# Nanobody design against gas vesicle protein GvpO

The target was GvpO from an unclassified Cognatiyoonia, possibly a single domain of the protein.

Target sequence: MKHEANVQFKTAQKEVDAPSMLEAISAAKSAVSSMTGQSVDAIVECKRRDGNDWSVSIDVIESHARLGDNDLLATYLVEIGSSGEVVGFCRLRRYHREDRDG

Starting nanobody, numbered sequentially along the chain: QVQLVESGGGSVQAGGSLRLSCAASGSISSFDIVAWFRQAPGKGREGVAVIKNGRPRYDAVKGRFTISQDNAKNTLYLQMNSLKPEDTAMYYCAATRERGSDPDSDREEFEVYWGQGTQVTVSS

Structure prediction before any mutation:
């Protein structure tokens, strides 16, 4: 059951079988990486929405700091539908890594 | 709104080739990003190849796949060579663009469109 949420088996994604949390995170990471061309830094949040959809917030590195670790990050909100597809895609904010602690 | 329709999937032996097509009902050049994704059984949907602002990028298929776009035909292509059993998946065409409310904003909404998928099966 490592890669499956609460469902016992995977069936075809275009049917009624909803993605697990891990599948939703995987889909969201792949979508953000592919669509932005930027490296994923962290999964910020993953919430099940009403029904079978997932909402995944992901930080990417928008630009690397010239020195040290204070990179500019961007937070993307990705909504994953019942077939594992991206149904929503939004950049929410940009901020520097050290601002995360504050 | 915009419809994307994939074709060209099928069964092929390892080492073979397939060419996928994705026909768009509207102008494909209106999108900031067009891409091929795939989803294997028991896995999430992953990006395979993308064109962003006219430049292709590849995520999973190191040198074996080529993405291309024909704006006159409103069609996105994926040429798949040296196919392996691990390439077996449903392949989806995707297109996104900014809603364009404020290009300098830290917040940006994107429109996302998907095709229905076309199955690629690679036997060993």
């Amino acid at each position: 059951m490592k890669h499956e949420a609460n469902v016992q088996f995977k069936t075809a994604q275009k049917e009624v079988d909803a993605p697990s949390m891990l599948e939703a995170i995987s889909a969201a990471k792949s979508a953000v990486s592919s669509m932005t061309g930027q490296s994923v830094d962290a999964i910020v949040e993953c919430k099940r929405r009403d029904g079978n959809d997932w909402s995944v917030s992901i930080d990417v590195i928008e630009s690397h700091a010239r020195l040290g670790d204070n990179d500019l990050l961007a937070t993307y909100l990705v909504e994953i539908g019942s077939s594992g597809e991206v149904v929503g895609f939004c950049r929410l904010r940009r901020y520097h890594r050290e601002d995360r602690d504050g | 709104q915009v419809q994307l329709v994939e074709s060209g999937g099928g069964s092929v032996q390892a080492g073979g080739s397939l060419r996928l097509s994705c026909a768009a009902s509207g102008s494909i050049s209106s999108f900031d990003i067009v891409a091929w994704f795939r989803q294997a059984p028991g896995k999430g949907r992953e990006g395979v190849a993308v064109i962003k602002n006219g430049r292709p990028r590849y995520d999973a298929v190191k040198g074996r796949f080529t993405i291309s776009q024909d704006n006159a035909k409103n069609t996105l292509y994926l040429q798949m060579n040296s196919l392996k059993p691990e390439d077996t998946a449903m392949y989806y065409c995707a297109a996104t663009r900014e809603r364009g409310s404020d290009p300098d904003s830290d917040r940006e909404e994107f429109e996302v469109y998907w095709g229905q998928g076309t199955q690629v099966t690679v036997s060993s």

All structures and outcomes here are computed predictions, and none has been confirmed by experiment.

## 1. R97K

Binder Arg97, in CDR3, had no stable contact with the target. Replacing it with lysine gave a predicted gain, and this candidate became the baseline. Lys97 made no stable contact either, but binder Thr96 and Val112 now packed against target Phe89, so the benefit may have come indirectly from how the loop settled.

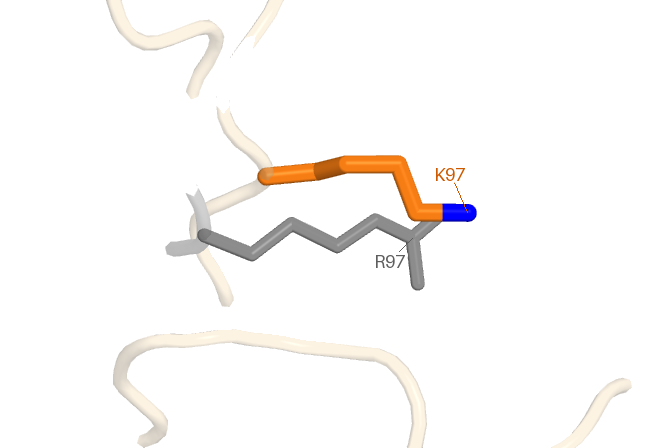
R97K, with no target residue near enough to draw; close-ups show old side chains in gray, new ones in orange and target residues in blue. Dashes in these pictures mark polar contacts in a single prediction; the text follows the consensus of the predictions, so the two can differ.

## 2. D106G, E109I, F110Y, V112P

In CDR3, Asp106 hydrogen-bonded to target Arg91 through backbone, packed against Arg93 and Arg94, and salt-bridged Arg94. Binder Glu109 touched target Cys90, Phe110 packed and paired backbones with target Phe89, and Val112 lay against target Val87, Gly88 and Phe89. The candidate suffered a large predicted loss and had no reliable binding pose. Glycine removed a charge partner and proline constrained the backbone, though neither could be singled out.

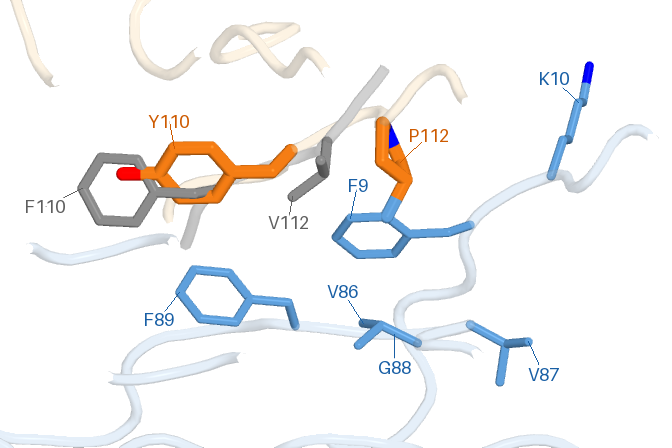
F110Y and V112P beside target Val86 to Phe89, Phe9 and Lys10.

## 3. I33V, K52R, Y58W, D106L

Binder Ile33, in CDR1, packed against target Met35. In CDR2, Lys52 grazed target Met35 and Thr36 while Tyr58 rested on target Ser34; binder Asp106 engaged the target's arginines. A large predicted loss followed, with no dependable placement. Leucine could not keep the salt bridge, but the mutations facing the target helix may also have contributed.

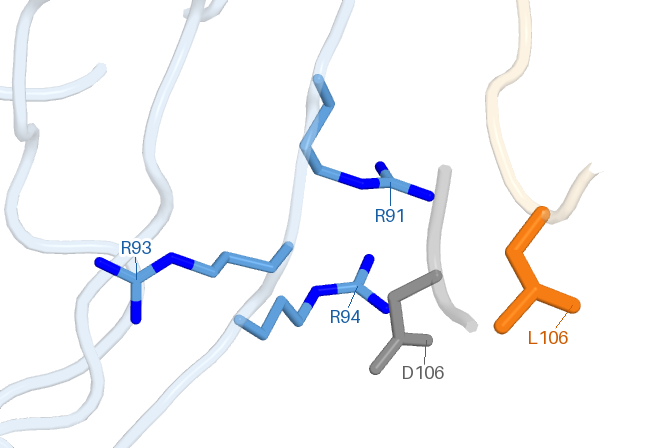
D106L laid onto the baseline pose, near target Arg91, Arg93 and Arg94.

## 4. R107V

Arg107 in CDR3 packed against target Cys90 and Leu92. Valine brought a predicted loss. It touched only Leu92, and binder Asp106 stopped packing against target Arg94. In this setting, the shorter side chain probably covered less of the target strand.

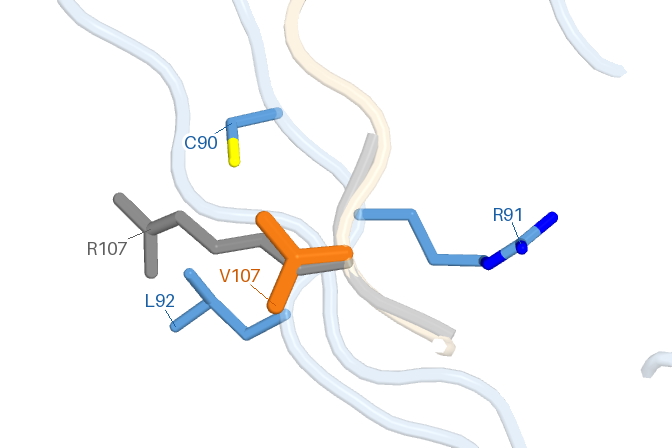
R107V beside target Cys90, Arg91 and Leu92.

## 5. D106G, F110Y, V112P

This candidate repeated the second but kept binder Glu109, again altering the residues that met the target's arginines and its Val87 to Phe89 stretch. The predicted loss was large, and no trustworthy pose emerged. E109I was therefore not required for the earlier collapse.

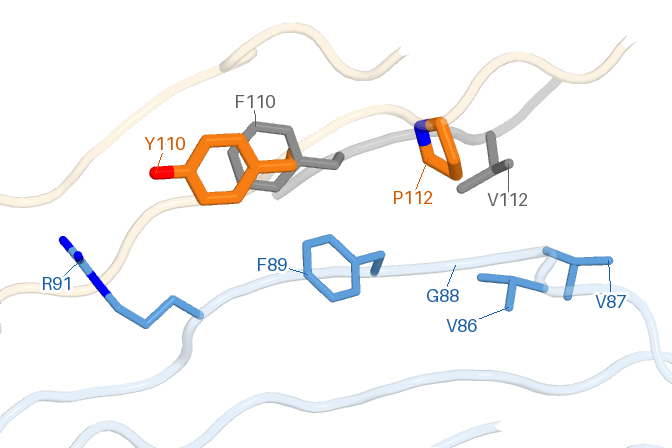
V112P and F110Y near target Val86 to Phe89 and Arg91.

## 6. D106S, R107K, F110W

These CDR3 mutations replaced the partners of target Arg94, Leu92 and Phe89, respectively. They produced a large predicted loss, and the pose shifted. Binder Ser106 and Lys107 held no stable contacts. Trp110 kept the backbone pairing with target Phe89 and spread across target Leu77, Glu79, Gly88 and Cys90. Other contacts formed too, but framework Phe37, Arg45 and Gly47 lost theirs with target Ala31, Glu85 and Ser30. The wider aromatic footprint apparently could not compensate.

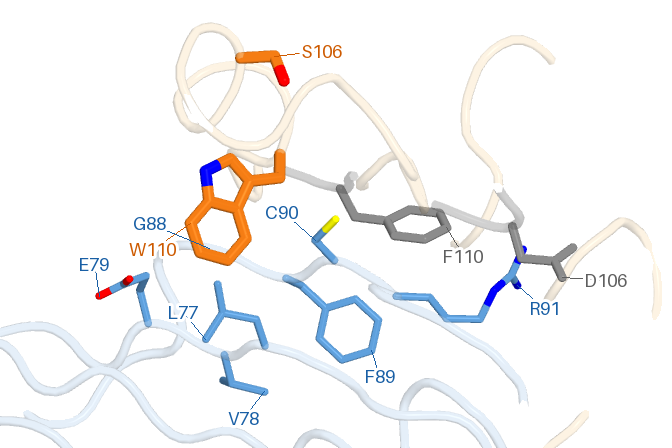
F110W and D106S with target Leu77 to Glu79 and Gly88 to Arg91.

## 7. T96Y

Thr96, at the base of CDR3, touched target Met35 and Phe89. Swapping in tyrosine led to a predicted loss. Tyr96 kept Met35, but both it and binder Val112 lost contact with Phe89. The ring may have been too bulky for this spot between the target's helix and strand.

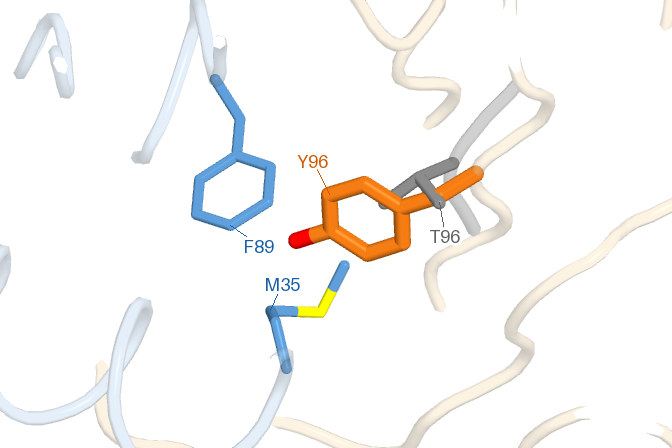
T96Y with target Met35 and Phe89.

## 8. D106E, R107L, F110P

Binder Asp106 and Arg107 had covered target Cys90 to Arg94, while Phe110 paired with target Phe89. The result was a large predicted loss without a credible pose. Glutamate preserved the charge at 106, but proline lacks both an aromatic ring and a backbone NH, making F110P a plausible, unisolated cause.

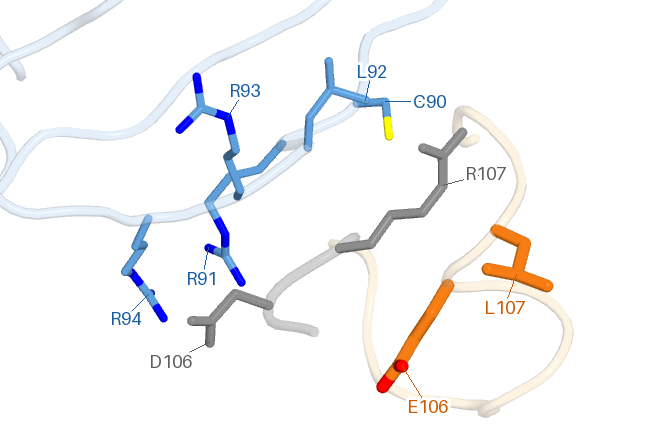
D106E and R107L laid onto the baseline pose, beside target Cys90 to Arg94.

## 9. V50I, Y58R, V112P

Val50 and Tyr58 in CDR2 both packed against target Ser34, and Val112 in CDR3 lay along target Val87 to Phe89. Together the mutations caused a large predicted loss, leaving the placement uncertain. Proline at 112 was again suspect, although disturbed packing on the helix could also account for it.

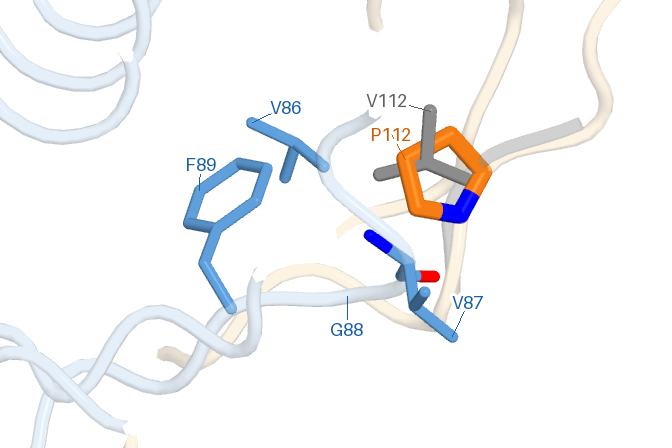
V112P laid onto the baseline pose, next to target Val86 to Phe89.

## 10. F110Y

Binder Phe110, which packed and paired backbones with target Phe89, was changed to tyrosine on its own. The prediction was essentially unchanged, and the baseline stayed. Tyr110 retained both interactions, suggesting that the hydroxyl was tolerated and that other mutations drove the losses of candidates 2 and 5.

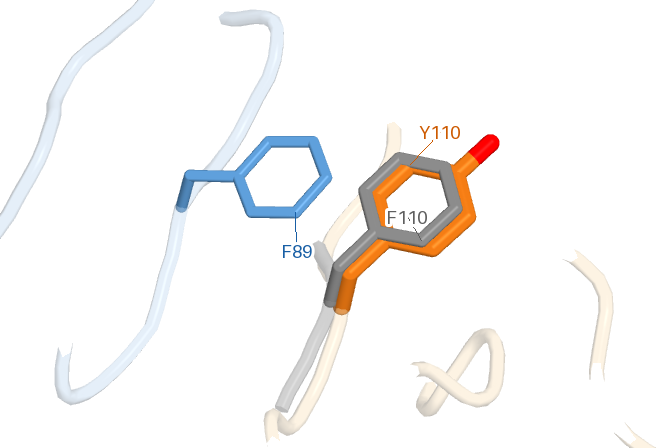
F110Y against target Phe89.

## 11. K52R, E109V, V112P

Binder Lys52 had brushed target Met35 and Thr36, Glu109 had touched target Cys90, and Val112 had packed along target Val87 to Phe89. This combination registered a large predicted loss and could not be placed with confidence. Every candidate carrying Pro112 had now fared this way, perhaps because it distorted the end of CDR3.

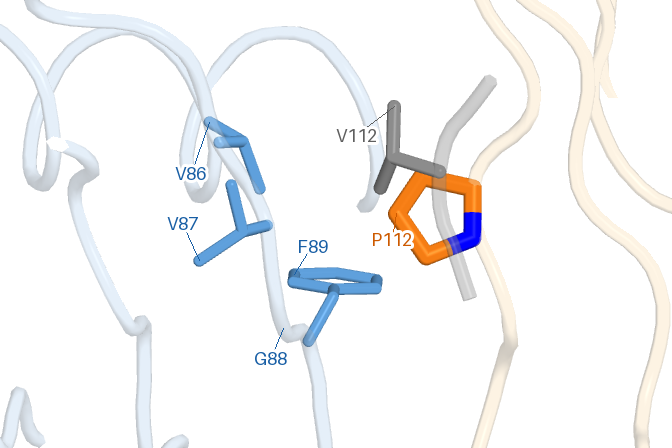
V112P beside target Val86 to Phe89.

## 12. S105M, D106Y, E108W, E109I

In CDR3, Ser105 skimmed target Leu92 and Arg93, Asp106 salt-bridged target Arg94, and Glu109 touched target Cys90. Binder Glu108 formed a backbone pairing and a salt bridge with target Arg91. The predicted loss was large, with no convincing pose. Trading acidic residues for bulky aromatics probably suited this arginine-rich surface poorly.

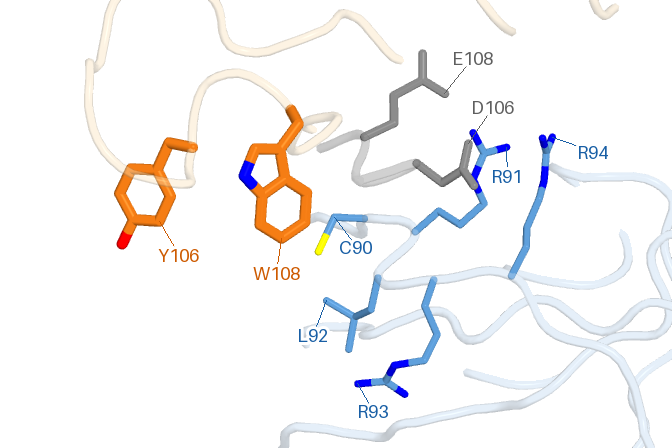
E108W and D106Y near target Cys90 to Arg94.

## 13. T96I, S105R, E109Y, F110L

Binder Thr96 and Phe110 both contacted target Phe89, Glu109 met target Cys90, and Ser105 lightly touched target Leu92 and Arg93. These CDR3 mutations ended in a large predicted loss and an unresolved pose. Losing the ring at 110 or adding positive charge near the target's arginines might have been responsible.

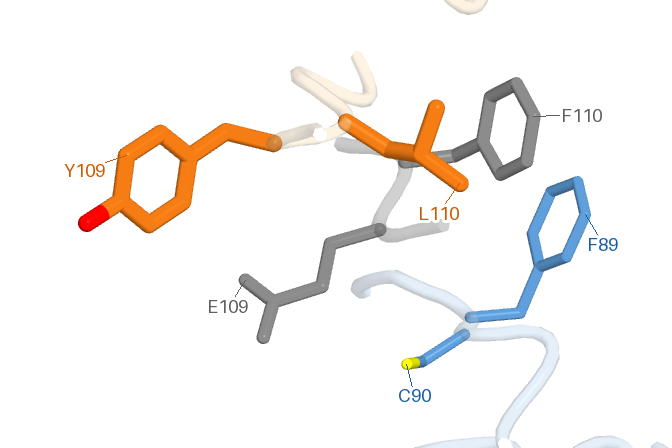
F110L and E109Y laid onto the baseline pose, with target Phe89 and Cys90.

## 14. T96V, R107V, F110Y

Binder Thr96 had packed against target Met35 and Phe89, Arg107 against Cys90 and Leu92, and Phe110 against Phe89. The trio delivered a predicted gain and became the baseline.

Val96 touched only Met35, Val107 grazed Arg91 and Leu92, and Tyr110 added Cys90 to its contacts. Binder Ser105 gained a hydrogen bond involving backbone with target Arg94, while Glu108 lost its salt bridge, Glu109 its Cys90 packing and Val112 its Phe89 packing. This mixed exchange did not readily explain the gain. Valine at 96, similar in size to threonine but nonpolar, may have suited Met35, although it was never tested alone.

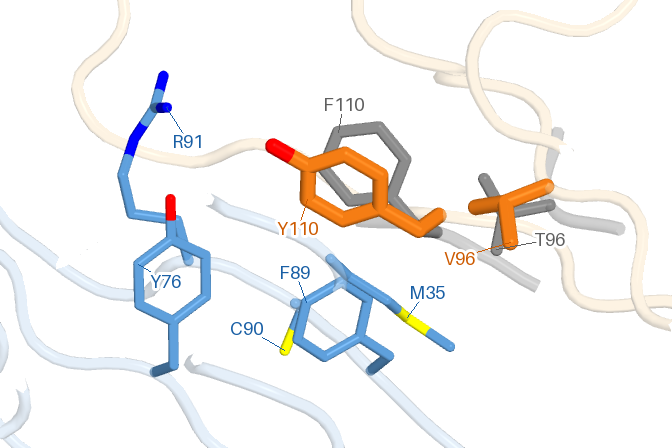
F110Y and T96V with target Met35, Tyr76 and Phe89 to Arg91.

## 15. V107D

Binder Val107 made only glancing contact with target Arg91 and Leu92. Aspartate there caused a large predicted loss, and no reliable pose remained. Despite the nearby target arginines, a carboxylate may have been unwelcome beside nonpolar Leu92 and between the binder's own Asp106 and Glu108.

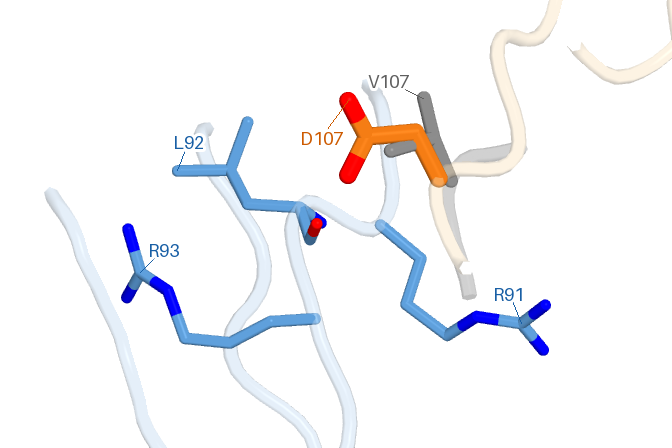
V107D near target Arg91, Leu92 and Arg93.

## 16. I33W, Y58Q, D106Y

Binder Ile33 packed against target Met35, Tyr58 against target Ser33 and Ser34, and Asp106 still salt-bridged target Arg94. Changing all three incurred a large predicted loss, with the binder's position undetermined. Crowding at the helix and removal of the acid were both possible causes.

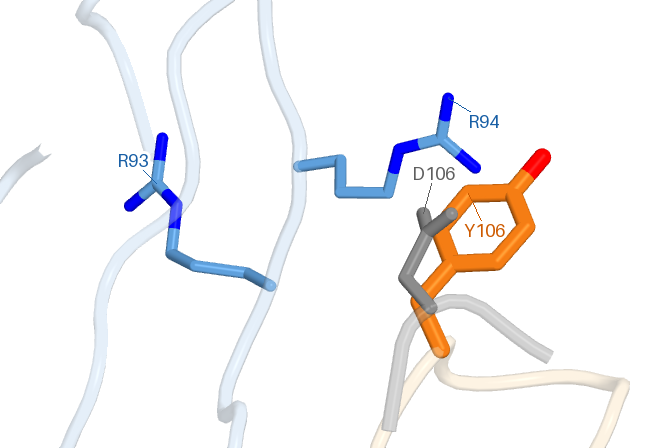
D106Y beside target Arg93 and Arg94.

## 17. R55K, R57T, S101Y, E109I

Arg55 and Arg57 in CDR2 and Ser101 in CDR3 had no lasting target contacts, and binder Glu109 only brushed target Phe89 and Cys90. A predicted gain made this candidate the baseline.

Lys55 and Thr57 remained without stable contacts, Tyr101 lightly met target Arg91 and Arg94, and Ile109 packed against Cys90. Binder Asp106 and Glu108 both gained salt bridges to Arg91, and Val107 packed against Leu92. Binder Ser105 lost its hydrogen bond, Asp106 its Arg93 packing and Tyr110 its Cys90 contact. Nonpolar packing and better charge pairing plausibly helped, but no mutation could take sole credit.

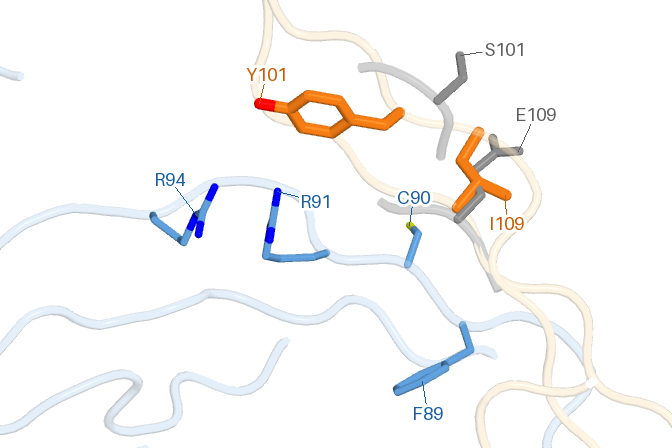
E109I and S101Y with target Phe89, Cys90, Arg91 and Arg94.

## 18. K52R, E108P, I109L, V112A

Binder Lys52 hydrogen-bonded to the backbone of target Thr36, Glu108 held target Arg91 by backbone and side chain, Ile109 packed against Cys90, and Val112 grazed Val86 and Phe89. The candidate showed a large predicted loss.

Arg52 bonded to the Met35 backbone instead, Leu109 kept Cys90, and Ala112 had no stable contact. Pro108 merely brushed Cys90, and binder Asp106 lost its hydrogen bond and both salt bridges. Proline, with neither an NH nor a charge, was the likeliest source of disruption.

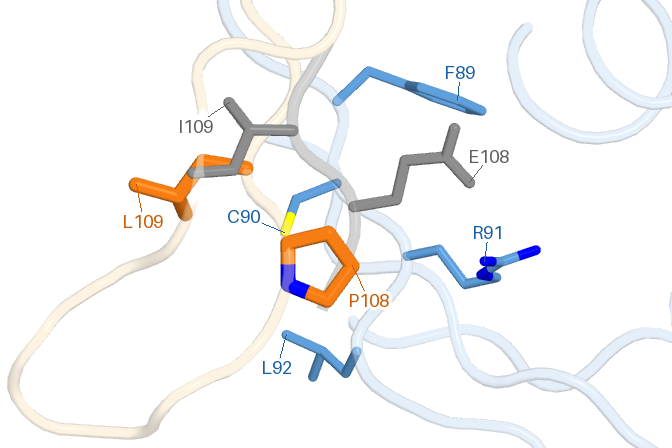
E108P and I109L beside target Phe89 to Leu92.

## Final design and what GvpO favors

Candidate 17 was the best overall, with a confidently modelled interface and a large predicted gain over the start. It carried R55K, R57T, T96V, R97K, S101Y, R107V, E109I and F110Y.

Final sequence: QVQLVESGGGSVQAGGSLRLSCAASGSISSFDIVAWFRQAPGKGREGVAVIKNGKPTYDAVKGRFTISQDNAKNTLYLQMNSLKPEDTAMYYCAAVKERGYDPDSDVEIYEVYWGQGTQVTVSS

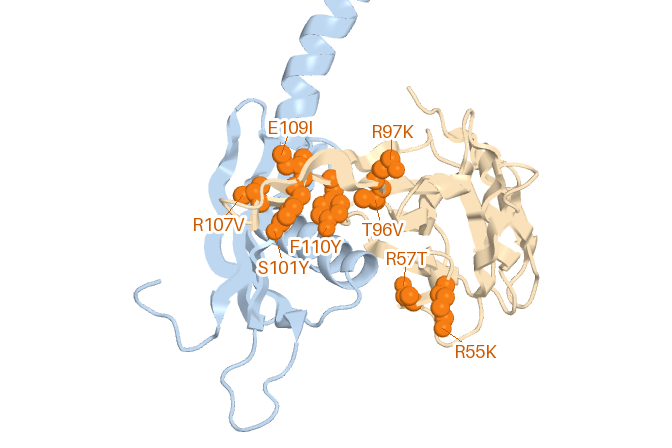
The final complex, with the target in pale blue, the binder in pale orange and side chains that differ from the start as orange spheres.

The predictions favor a CDR3 that pairs with the target strand, joining the backbones of binder residues 108 and 110 to target Arg91 and Phe89. They favor binder Asp106 and Glu108 opposite target Arg91 and Arg94, phenylalanine or tyrosine at 110, and, in the final combination, nonpolar Val107 and Ile109 against target Leu92 and Cys90.

On the target helix, compact nonpolar residues at binder positions 33 and 96 covered Met35, Val50 and Tyr58 met Ser34, and Lys52 bonded to Thr36. Framework Phe37 and Gly47 also held the helix, while Gln39, Arg45 and Trp114 met the target's Ser83 to Val86 loop; these framework positions were never varied.

The predictions argue against aspartate at binder position 107 and tyrosine at 96, both tested alone. Replacing Asp106 or placing proline at 108, 110 or 112 always accompanied a large predicted loss, though only ever alongside other mutations.